# Mutating a two-helix minibinder against a Streptomyces NTF2 family protein

The surface this binder covers is a stretch of β-sheet with aromatic, polar and charged side chains, on a nuclear transport factor 2 family protein from Streptomyces inhibens. All structures and binding outcomes here are computed predictions, not assay measurements.

Target sequence: MAVDIDQFVDRYIAVWNEPDPVARRRRIAEVWAADAVELTPEARYQGLEALEERVTSAHNQLVRDGGHLFRSAGDATAHHGAVSFTTHMIPAAGGAIAWTGRTFATLDEDRRIRYEYQFTVDLTKAPA

Starting binder: MSEEEEEEREEARQMIPFLREMIDDIEKYMRKNKDGDPEDLEPLSEILKDLRSDLADYEAILQ

Modelled complex:
């Protein structure tokens, strides 16, 4: 159980850091269900095509061009078919955390995300 | 107190802060999105109910 959830979070994080667009598309289909919905503070994304556009835009802006990487905070927890975890965005060269988000995801029978809810954590509140 | 009972109490002490934080995060999200599509919030609402039940159970262990 704990090993499986950490592997899930690693696969989720790897999507955002993946520089090869063909591999990125494949990873997205392994992490999200075909009918998945992601709700962020800014928008709603439904289905793998919308998620690919969403992930690709964030990767290009924040990782490829922005010099950041995404990493797990190591706090993944599973509850009743759902998972919660914290993600940090850090400069690839090192330094202070630039953004922290908390993700709550419901999973389908194949352990792919059905609904994802992304919360922004205030950086003045230390993530635990 | 048996070894099994002490293990349950330790689990409760560890889980309660996590559950409270998750419940707070979900409640805050739902307040910010109260005007959104109810179908998008329904899965989260069901999970919140389950987390509240789990929290109550753990809190009872420590009484």
């Amino acid at each position: 159980m704990a090993v499986d959830i950490d592997q899930f979070v690693d696969r989720y994080i790897a999507v955002w850091n993946e520089p090869d667009p063909v591999a990125r598309r494949r990873r997205i289909a392994e992490v999200w269900a075909a009918d998945a919905v992601e709700l962020t503070p800014e928008a709603r994304y439904q289905g793998l095509e919308a998620l690919e556009e969403r992930v690709t835009s964030a990767h290009n802006q924040l990782v490829r061009d922005g010099g950041h990487l995404f990493r797990s905070a190591g706090d993944a927890t599973a509850h009743h078919g759902a998972v919660s975890f914290t993600t940090h965005m850090i400069p690839a060269a090192g330094g202070a955390i630039a953004w922290t988000g908390r993700t709550f995801a419901t999973l389908d029978e194949d352990r792919r995300i059905r609904y994802e809810y992304q919360f922004t954590v205030d950086l003045t509140k230390a993530p635990a | 107190m048996s070894e099994e009972e002490e293990e349950e109490r330790e689990e409760a002490r560890q889980m309660i802060p996590f559950l409270r934080e998750m419940i707070d995060d979900i409640e805050k999200y739902m307040r910010k999105n109260k005007d959104g599509d109810p179908e998008d919030l329904e899965p989260l609402s069901e999970i919140l109910k389950d987390l509240r039940s789990d929290l109550a159970d753990y809190e009872a262990i420590l009484q």

The binder's helices lie across the target's Phe104, Tyr117 and Phe119, with acidic side chains reaching target Arg44 and Arg102. Each candidate mutates the current lead, the best binder so far, and is compared with it.

## Glu21Leu

Binder Glu21, in helix 1, forms a salt bridge with target Arg102. Predicted binding by the Glu21Leu candidate resembles that of the starting design, which remains the lead. Leucine rests against the same arginine, so nonpolar contact may substitute for the charge pair.

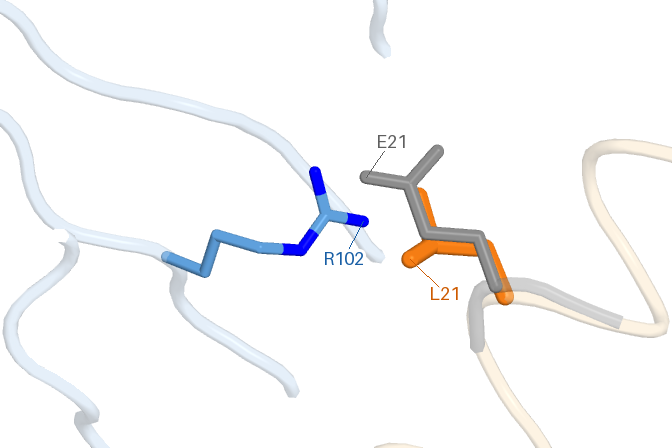
Glu21Leu beside target Arg102, with the old side chain gray, the new one orange and target residues blue. Only one of the repeated predictions is pictured each time, with dashes for its possible hydrogen bonds; the text goes by what most predictions agree on, which may be fewer bonds.

## Tyr29Phe + Leu44Pro

Binder Tyr29 (helix 1) touches target Tyr117 and Phe119, and binder Leu44 (helix 2) also meets Tyr117. Against the current lead, this candidate loses heavily on predicted affinity. No reliable pose emerges. Proline may disrupt the helix, though the lost hydroxyl could also matter.

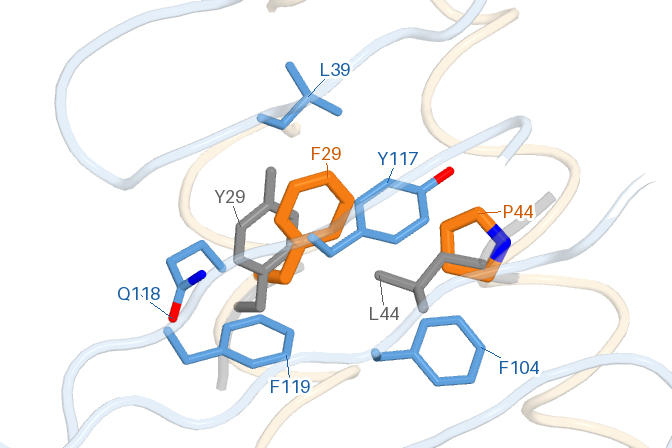
Tyr29Phe + Leu44Pro near target Phe104, Tyr117 and Phe119.

## Phe18Arg + Met22Asn

In helix 1, Phe18 makes no lasting contact, while Met22 lies against target His79, Ser84 and Phe104. The candidate is expected to bind more strongly and becomes the lead. Arg18 hydrogen-bonds to target Thr77 and the Asp75 backbone, and Asn22 to target Arg102, which loses its salt bridge with binder Glu21. Polar partners seem to suit this area, but either mutation could be responsible.

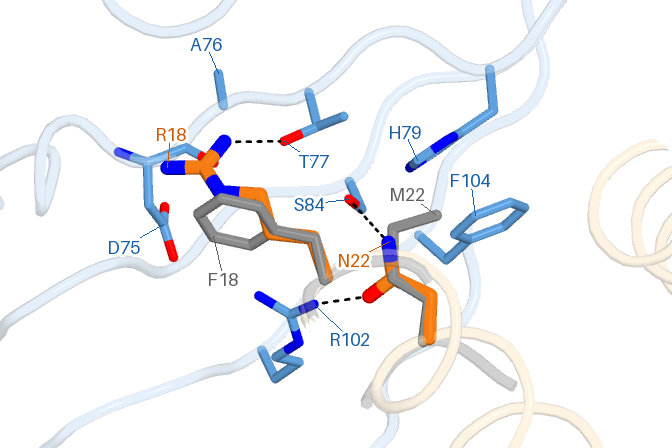
Phe18Arg + Met22Asn with target Asp75, Thr77, Ser84 and Arg102.

## Leu19Ala + Asp40Glu + Leu44Phe

Binder Leu19 grazes target His79, and binder Leu44 touches target Tyr117 and Phe119. Asp40, in helix 2, nestles among target Leu39, Arg44 and Tyr115, with a salt bridge to that arginine and a backbone hydrogen bond to target Tyr117. The prediction is far worse, and the lead stands. The binder finds no convincing placement, perhaps because two larger side chains crowd helix 2.

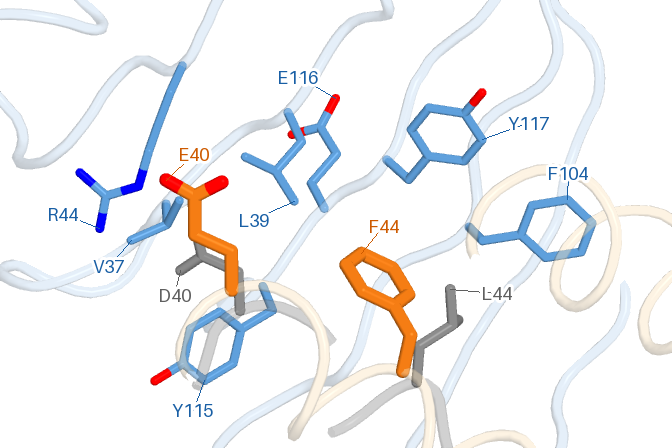
Asp40Glu + Leu44Phe near target Leu39, Arg44 and Tyr117.

## Asp40Trp

Here Asp40, the partner of target Arg44, changes alone. Predicted binding trails that of the current lead, and the pose is uncertain. Tryptophan cannot form the salt bridge and may be too bulky.

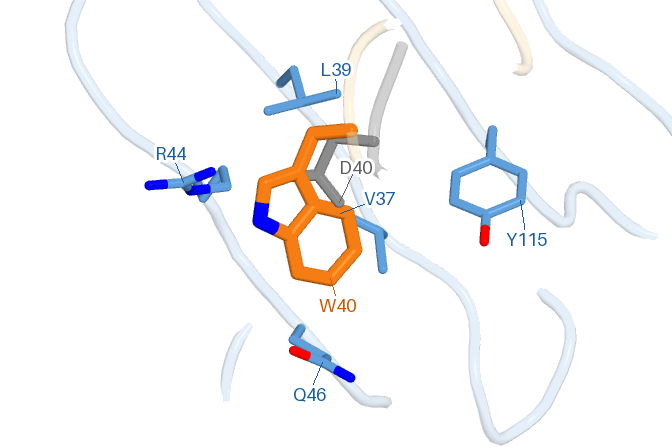
Asp40Trp near target Leu39, Arg44 and Tyr115.

## Asp40Met

The same salt-bridging aspartate becomes a flexible, nonpolar residue. Against the current lead, Asp40Met loses on computed affinity. Methionine touches target Val37, Leu39, Tyr115 and Tyr117 and keeps the backbone hydrogen bond, but this apparently cannot repay the lost charge pair.

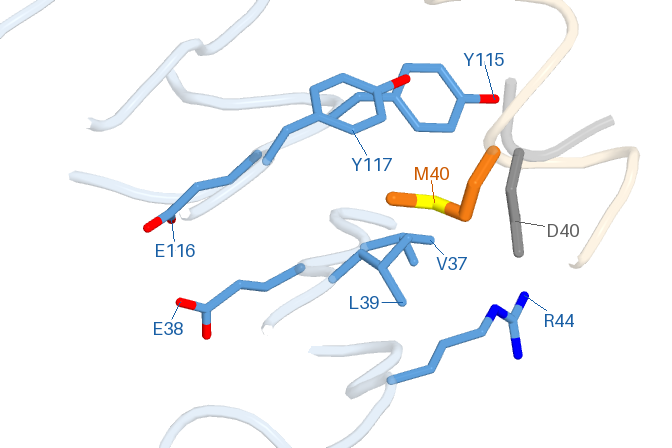
Asp40Met among target Val37, Leu39, Arg44, Tyr115 and Tyr117.

## Leu19Phe

Leu19, in helix 1, only skims target His79. The candidate is predicted to bind about as strongly, so the lead is unchanged. The ring reaches target Thr77 and His79, yet extra contact here seems to add little.

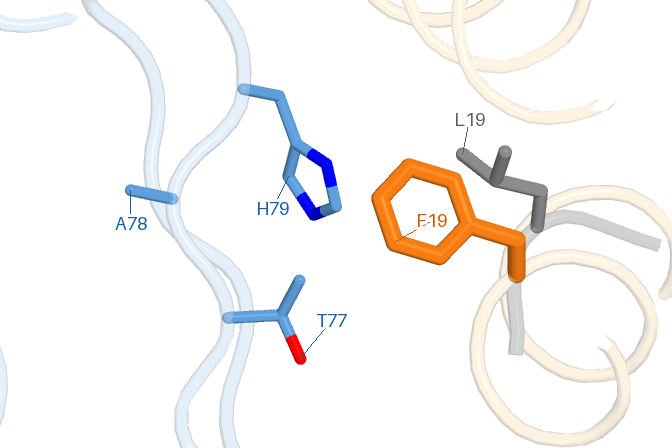
Leu19Phe beside target Thr77 and His79.

## Ile26Tyr + Leu44Gln + Leu51Ile

These binder residues all meet target rings: Ile26 touches Phe104 and Phe119, Leu44 touches Tyr117 and Phe119, and Leu51 touches His79 and Phe104. The computed result is far worse, and the candidate is dropped. No trustworthy pose remains. Polar groups may be poorly accommodated here, but no single mutation can be blamed.

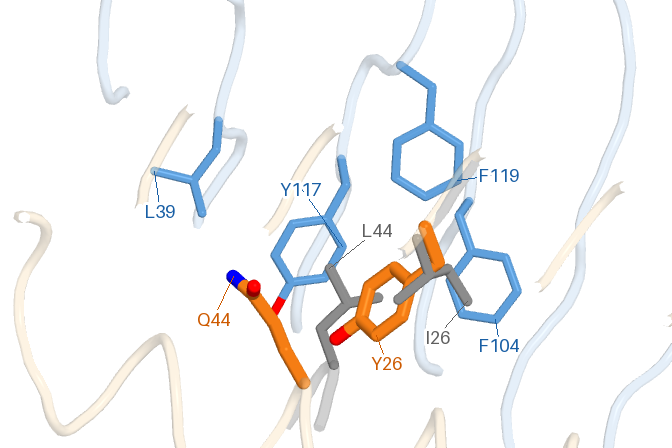
Ile26Tyr + Leu44Gln laid onto the earlier design's pose, near target Phe104, Tyr117 and Phe119.

## Asp54Gln

Asp54, in helix 2, has only marginal contact with target His80. Predicted binding surpasses that of the current lead, and Gln54 is carried forward. Glutamine merely brushes target His79. Binder Asp50 trades contact with His80 for a hydrogen bond to that His79, binder Leu51 leaves it, and the Glu21 salt bridge returns. The benefit may be indirect.

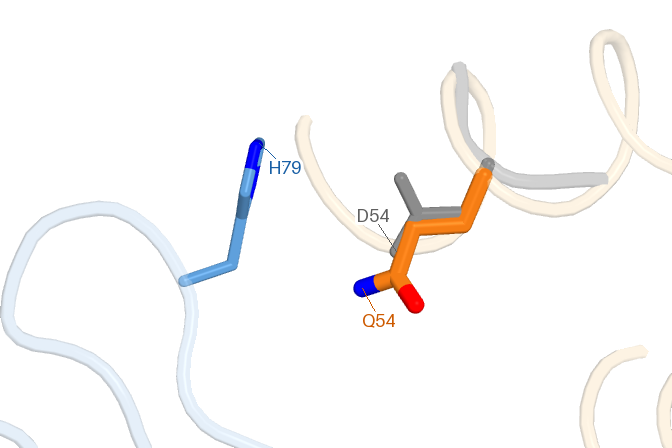
Asp54Gln beside target His79, with the old binder laid onto the new pose.

## Ile26Gln + Ile47Leu

Binder Ile26 touches target Phe104 and Phe119, while Ile47, in helix 2, touches target Phe104, Thr106 and Tyr117. Against the current lead, the pair loses badly on modelled affinity. Gln26 retains only Phe104, Leu47 shifts toward target His79 and Ala82, and binder Asp50 loses its hydrogen bond. Weaker cover of the aromatic patch is a plausible cause.

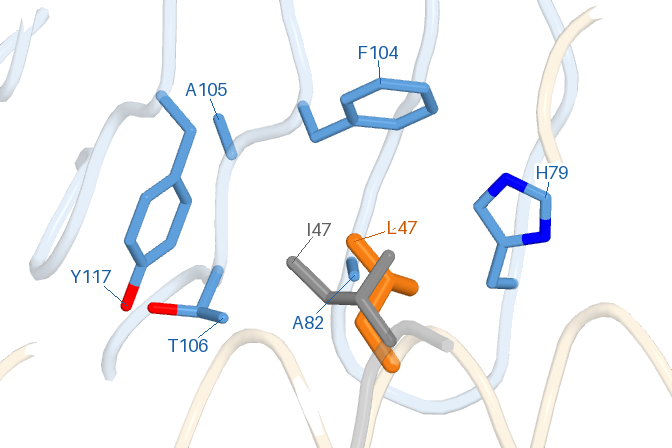
Ile47Leu among target His79, Ala82, Phe104 and Thr106.

## Ile47Asn

Ile47, against target Phe104, Thr106 and Tyr117, now changes alone. The candidate is expected to bind more strongly and takes the lead. Asparagine keeps only Phe104, while binder Tyr29, Leu44 and Leu51 gain contacts with target Tyr117, Phe104 and His79, respectively. Binder Asn22 and Leu44 lose hydrogen bonds, so the contacts do not clearly explain the gain.

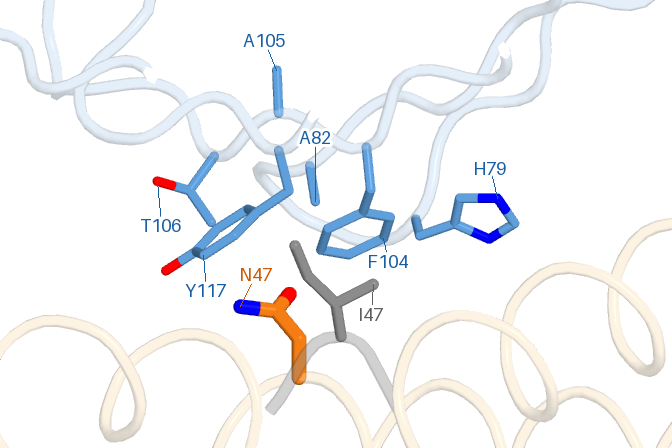
Ile47Asn near target Phe104, Thr106 and Tyr117.

## Arg18Val + Glu39Asp

Binder Arg18 hydrogen-bonds to the target's Asp75 backbone, and Glu39, in helix 2, grazes target Arg114 and Tyr115. The prediction is worse, so the lead stays. Val18 touches target Thr77, and Asp39 hardly reaches Tyr115. Losing arginine's hydrogen bond may be the cost, although binder Asn22 regains one to target Arg102.

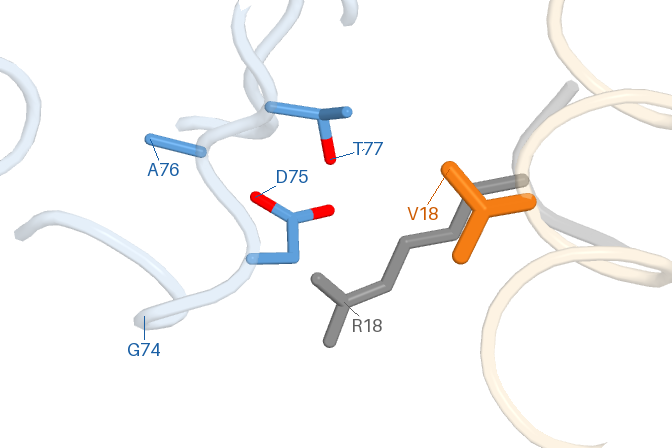
Arg18Val beside target Asp75 and Thr77.

## Pro43His + Leu44Ala + Asp50Met

Along helix 2, Pro43 touches target Tyr115, Leu44 touches target Phe104 and Tyr117, and Asp50 skims target His80. Predicted binding exceeds that of the current lead, and all three are kept. His43 stays on Tyr115, Ala44 makes a backbone hydrogen bond to Tyr117, and Met50 covers target His79 and His80. Binder Asp37 and Glu39 gain salt bridges with target Arg44 and Arg114. The helix may sit closer, but the credit cannot be divided.

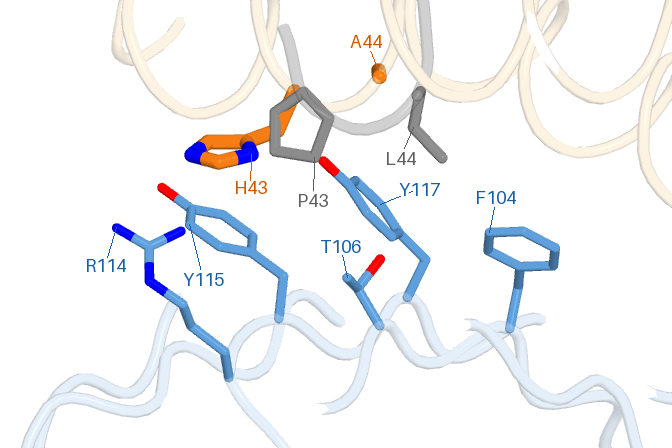
Pro43His + Leu44Ala with target Phe104, Tyr115 and Tyr117.

## Asn22Gln + His43Ala

Binder Asn22 now hydrogen-bonds to target Ser84 and touches Phe104, while binder His43 leans on target Tyr115. Against the current lead, this candidate loses by a wide margin on predicted affinity. Its placement is unresolved. Glutamine may overshoot the serine, or alanine may leave the tyrosine uncovered.

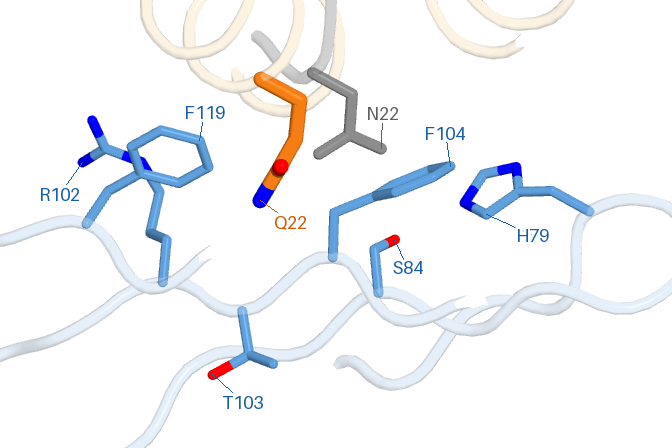
Asn22Gln near target Ser84, Arg102 and Phe104.

## Asn22Met + Asp25Lys + Asn47Ile

Binder Asn22 bonds to target Ser84, Asp25 pairs with target Arg102 and touches Phe119, and Asn47 meets target Phe104. The candidate is expected to bind far less strongly and is discarded. The pose shifts: Met22 moves to Phe119, Ile47 spreads across the sheet, and binder Arg18 leaves target Asp75. Lys25 loses the salt bridge, and repulsion from Arg102 may help displace helix 1.

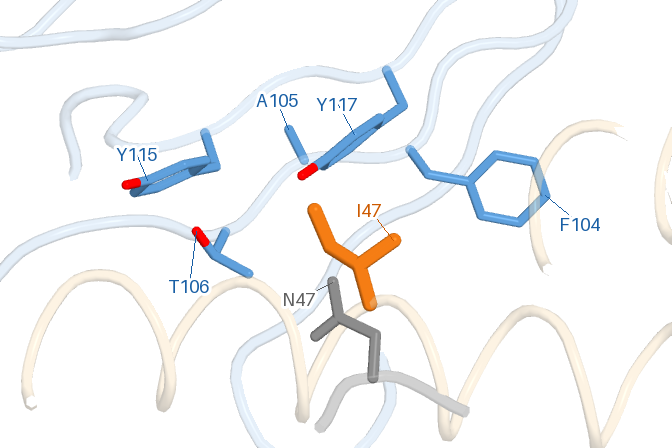
Asn47Ile near target Phe104, Thr106 and Tyr117.

## Ile26Phe + Asp37Asn

Binder Ile26 now touches only target Phe104, and Asp37, in the connecting loop, pairs with target Arg44. The computed result is better, making this the lead. Phe26 reaches target Phe104, Tyr117 and Phe119, while Asn37 gives up the salt bridge. Ring packing is the likelier source of the gain, though neither mutation is tested alone.

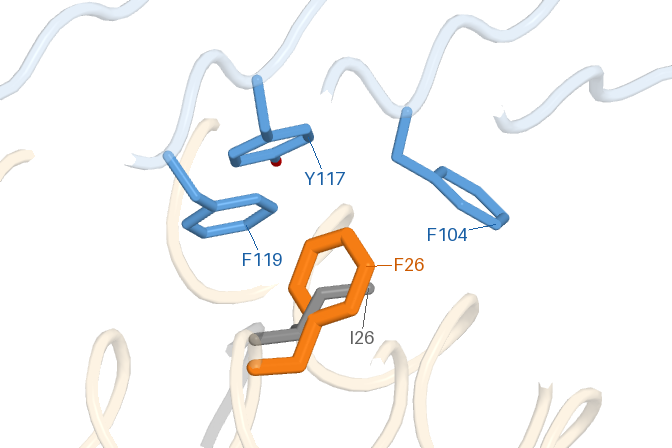
Ile26Phe among target Phe104, Tyr117 and Phe119.

## Glu21Val

Binder Glu21 both lies against target Arg102 and pairs with its charge. Predicted binding resembles that of the current lead, which is retained. Valine, like leucine, keeps the contact without the charge, suggesting this salt bridge is dispensable.

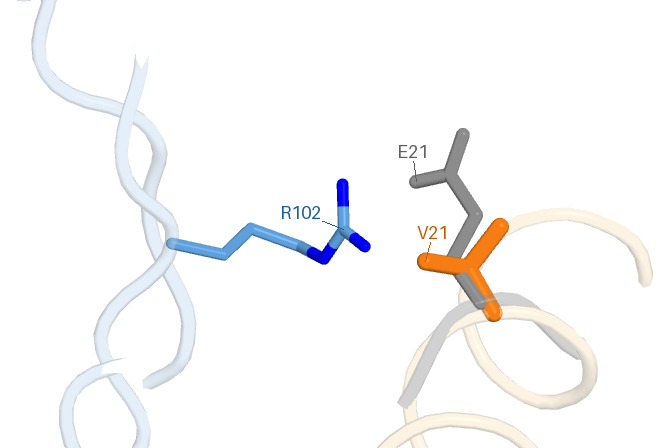
Glu21Val beside target Arg102.

## Leu19Val + Asp40Glu

Binder Leu19 rests on target His79, and Asp40 has added a hydrogen bond to target Tyr115 alongside its Arg44 salt bridge. Against the current lead, the pair loses on modelled affinity and is dropped. Val19 scarcely reaches His79, and Glu40 keeps the salt bridge but loses Tyr115. Aspartate's length may matter as well as its charge.

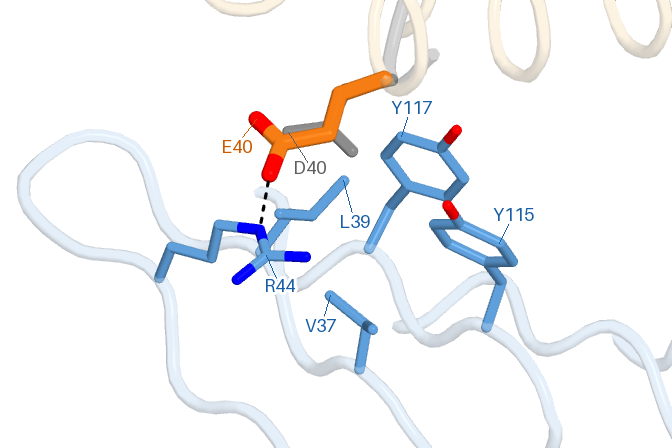
Asp40Glu among target Leu39, Arg44, Tyr115 and Tyr117.

## What this target wants from a binder

The best design carries Phe18Arg + Met22Asn + Ile26Phe + Asp37Asn + Pro43His + Leu44Ala + Ile47Asn + Asp50Met + Asp54Gln. It is predicted to bind far better than the start, with a confidently modelled interface.

Final binder: MSEEEEEEREEARQMIPRLRENIDDFEKYMRKNKDGNPEDLEHASENLKMLRSQLADYEAILQ

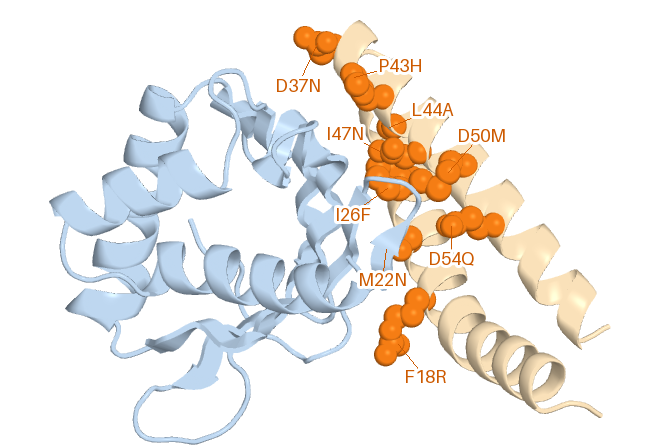
The final complex, with the target pale blue, the binder pale orange and side chains that differ from the start as orange spheres.

The predictions favor binder Asp40 facing target Arg44 and Tyr115, and Asp25 facing target Arg102. Between them, the target's Phe104, Tyr117 and Phe119 appear to suit phenylalanine at binder position 26, supported by Tyr29, a small Ala44 and Asn47. Binder Asn22 supplies a short polar partner for target Ser84, and His43 covers target Tyr115. Binder Met50, Leu51 and Gln54 meet the target's His79 and His80 region. Of these choices, only Asp40, Asn47 and Gln54 have support from single mutations.

Binder position 21 tolerates leucine or valine, and position 19 tolerates phenylalanine. The predictions disfavor replacing Asp40 and, on the weaker evidence of combined mutations, lysine at 25, glutamine or tyrosine at 26, and proline, phenylalanine or glutamine at 44.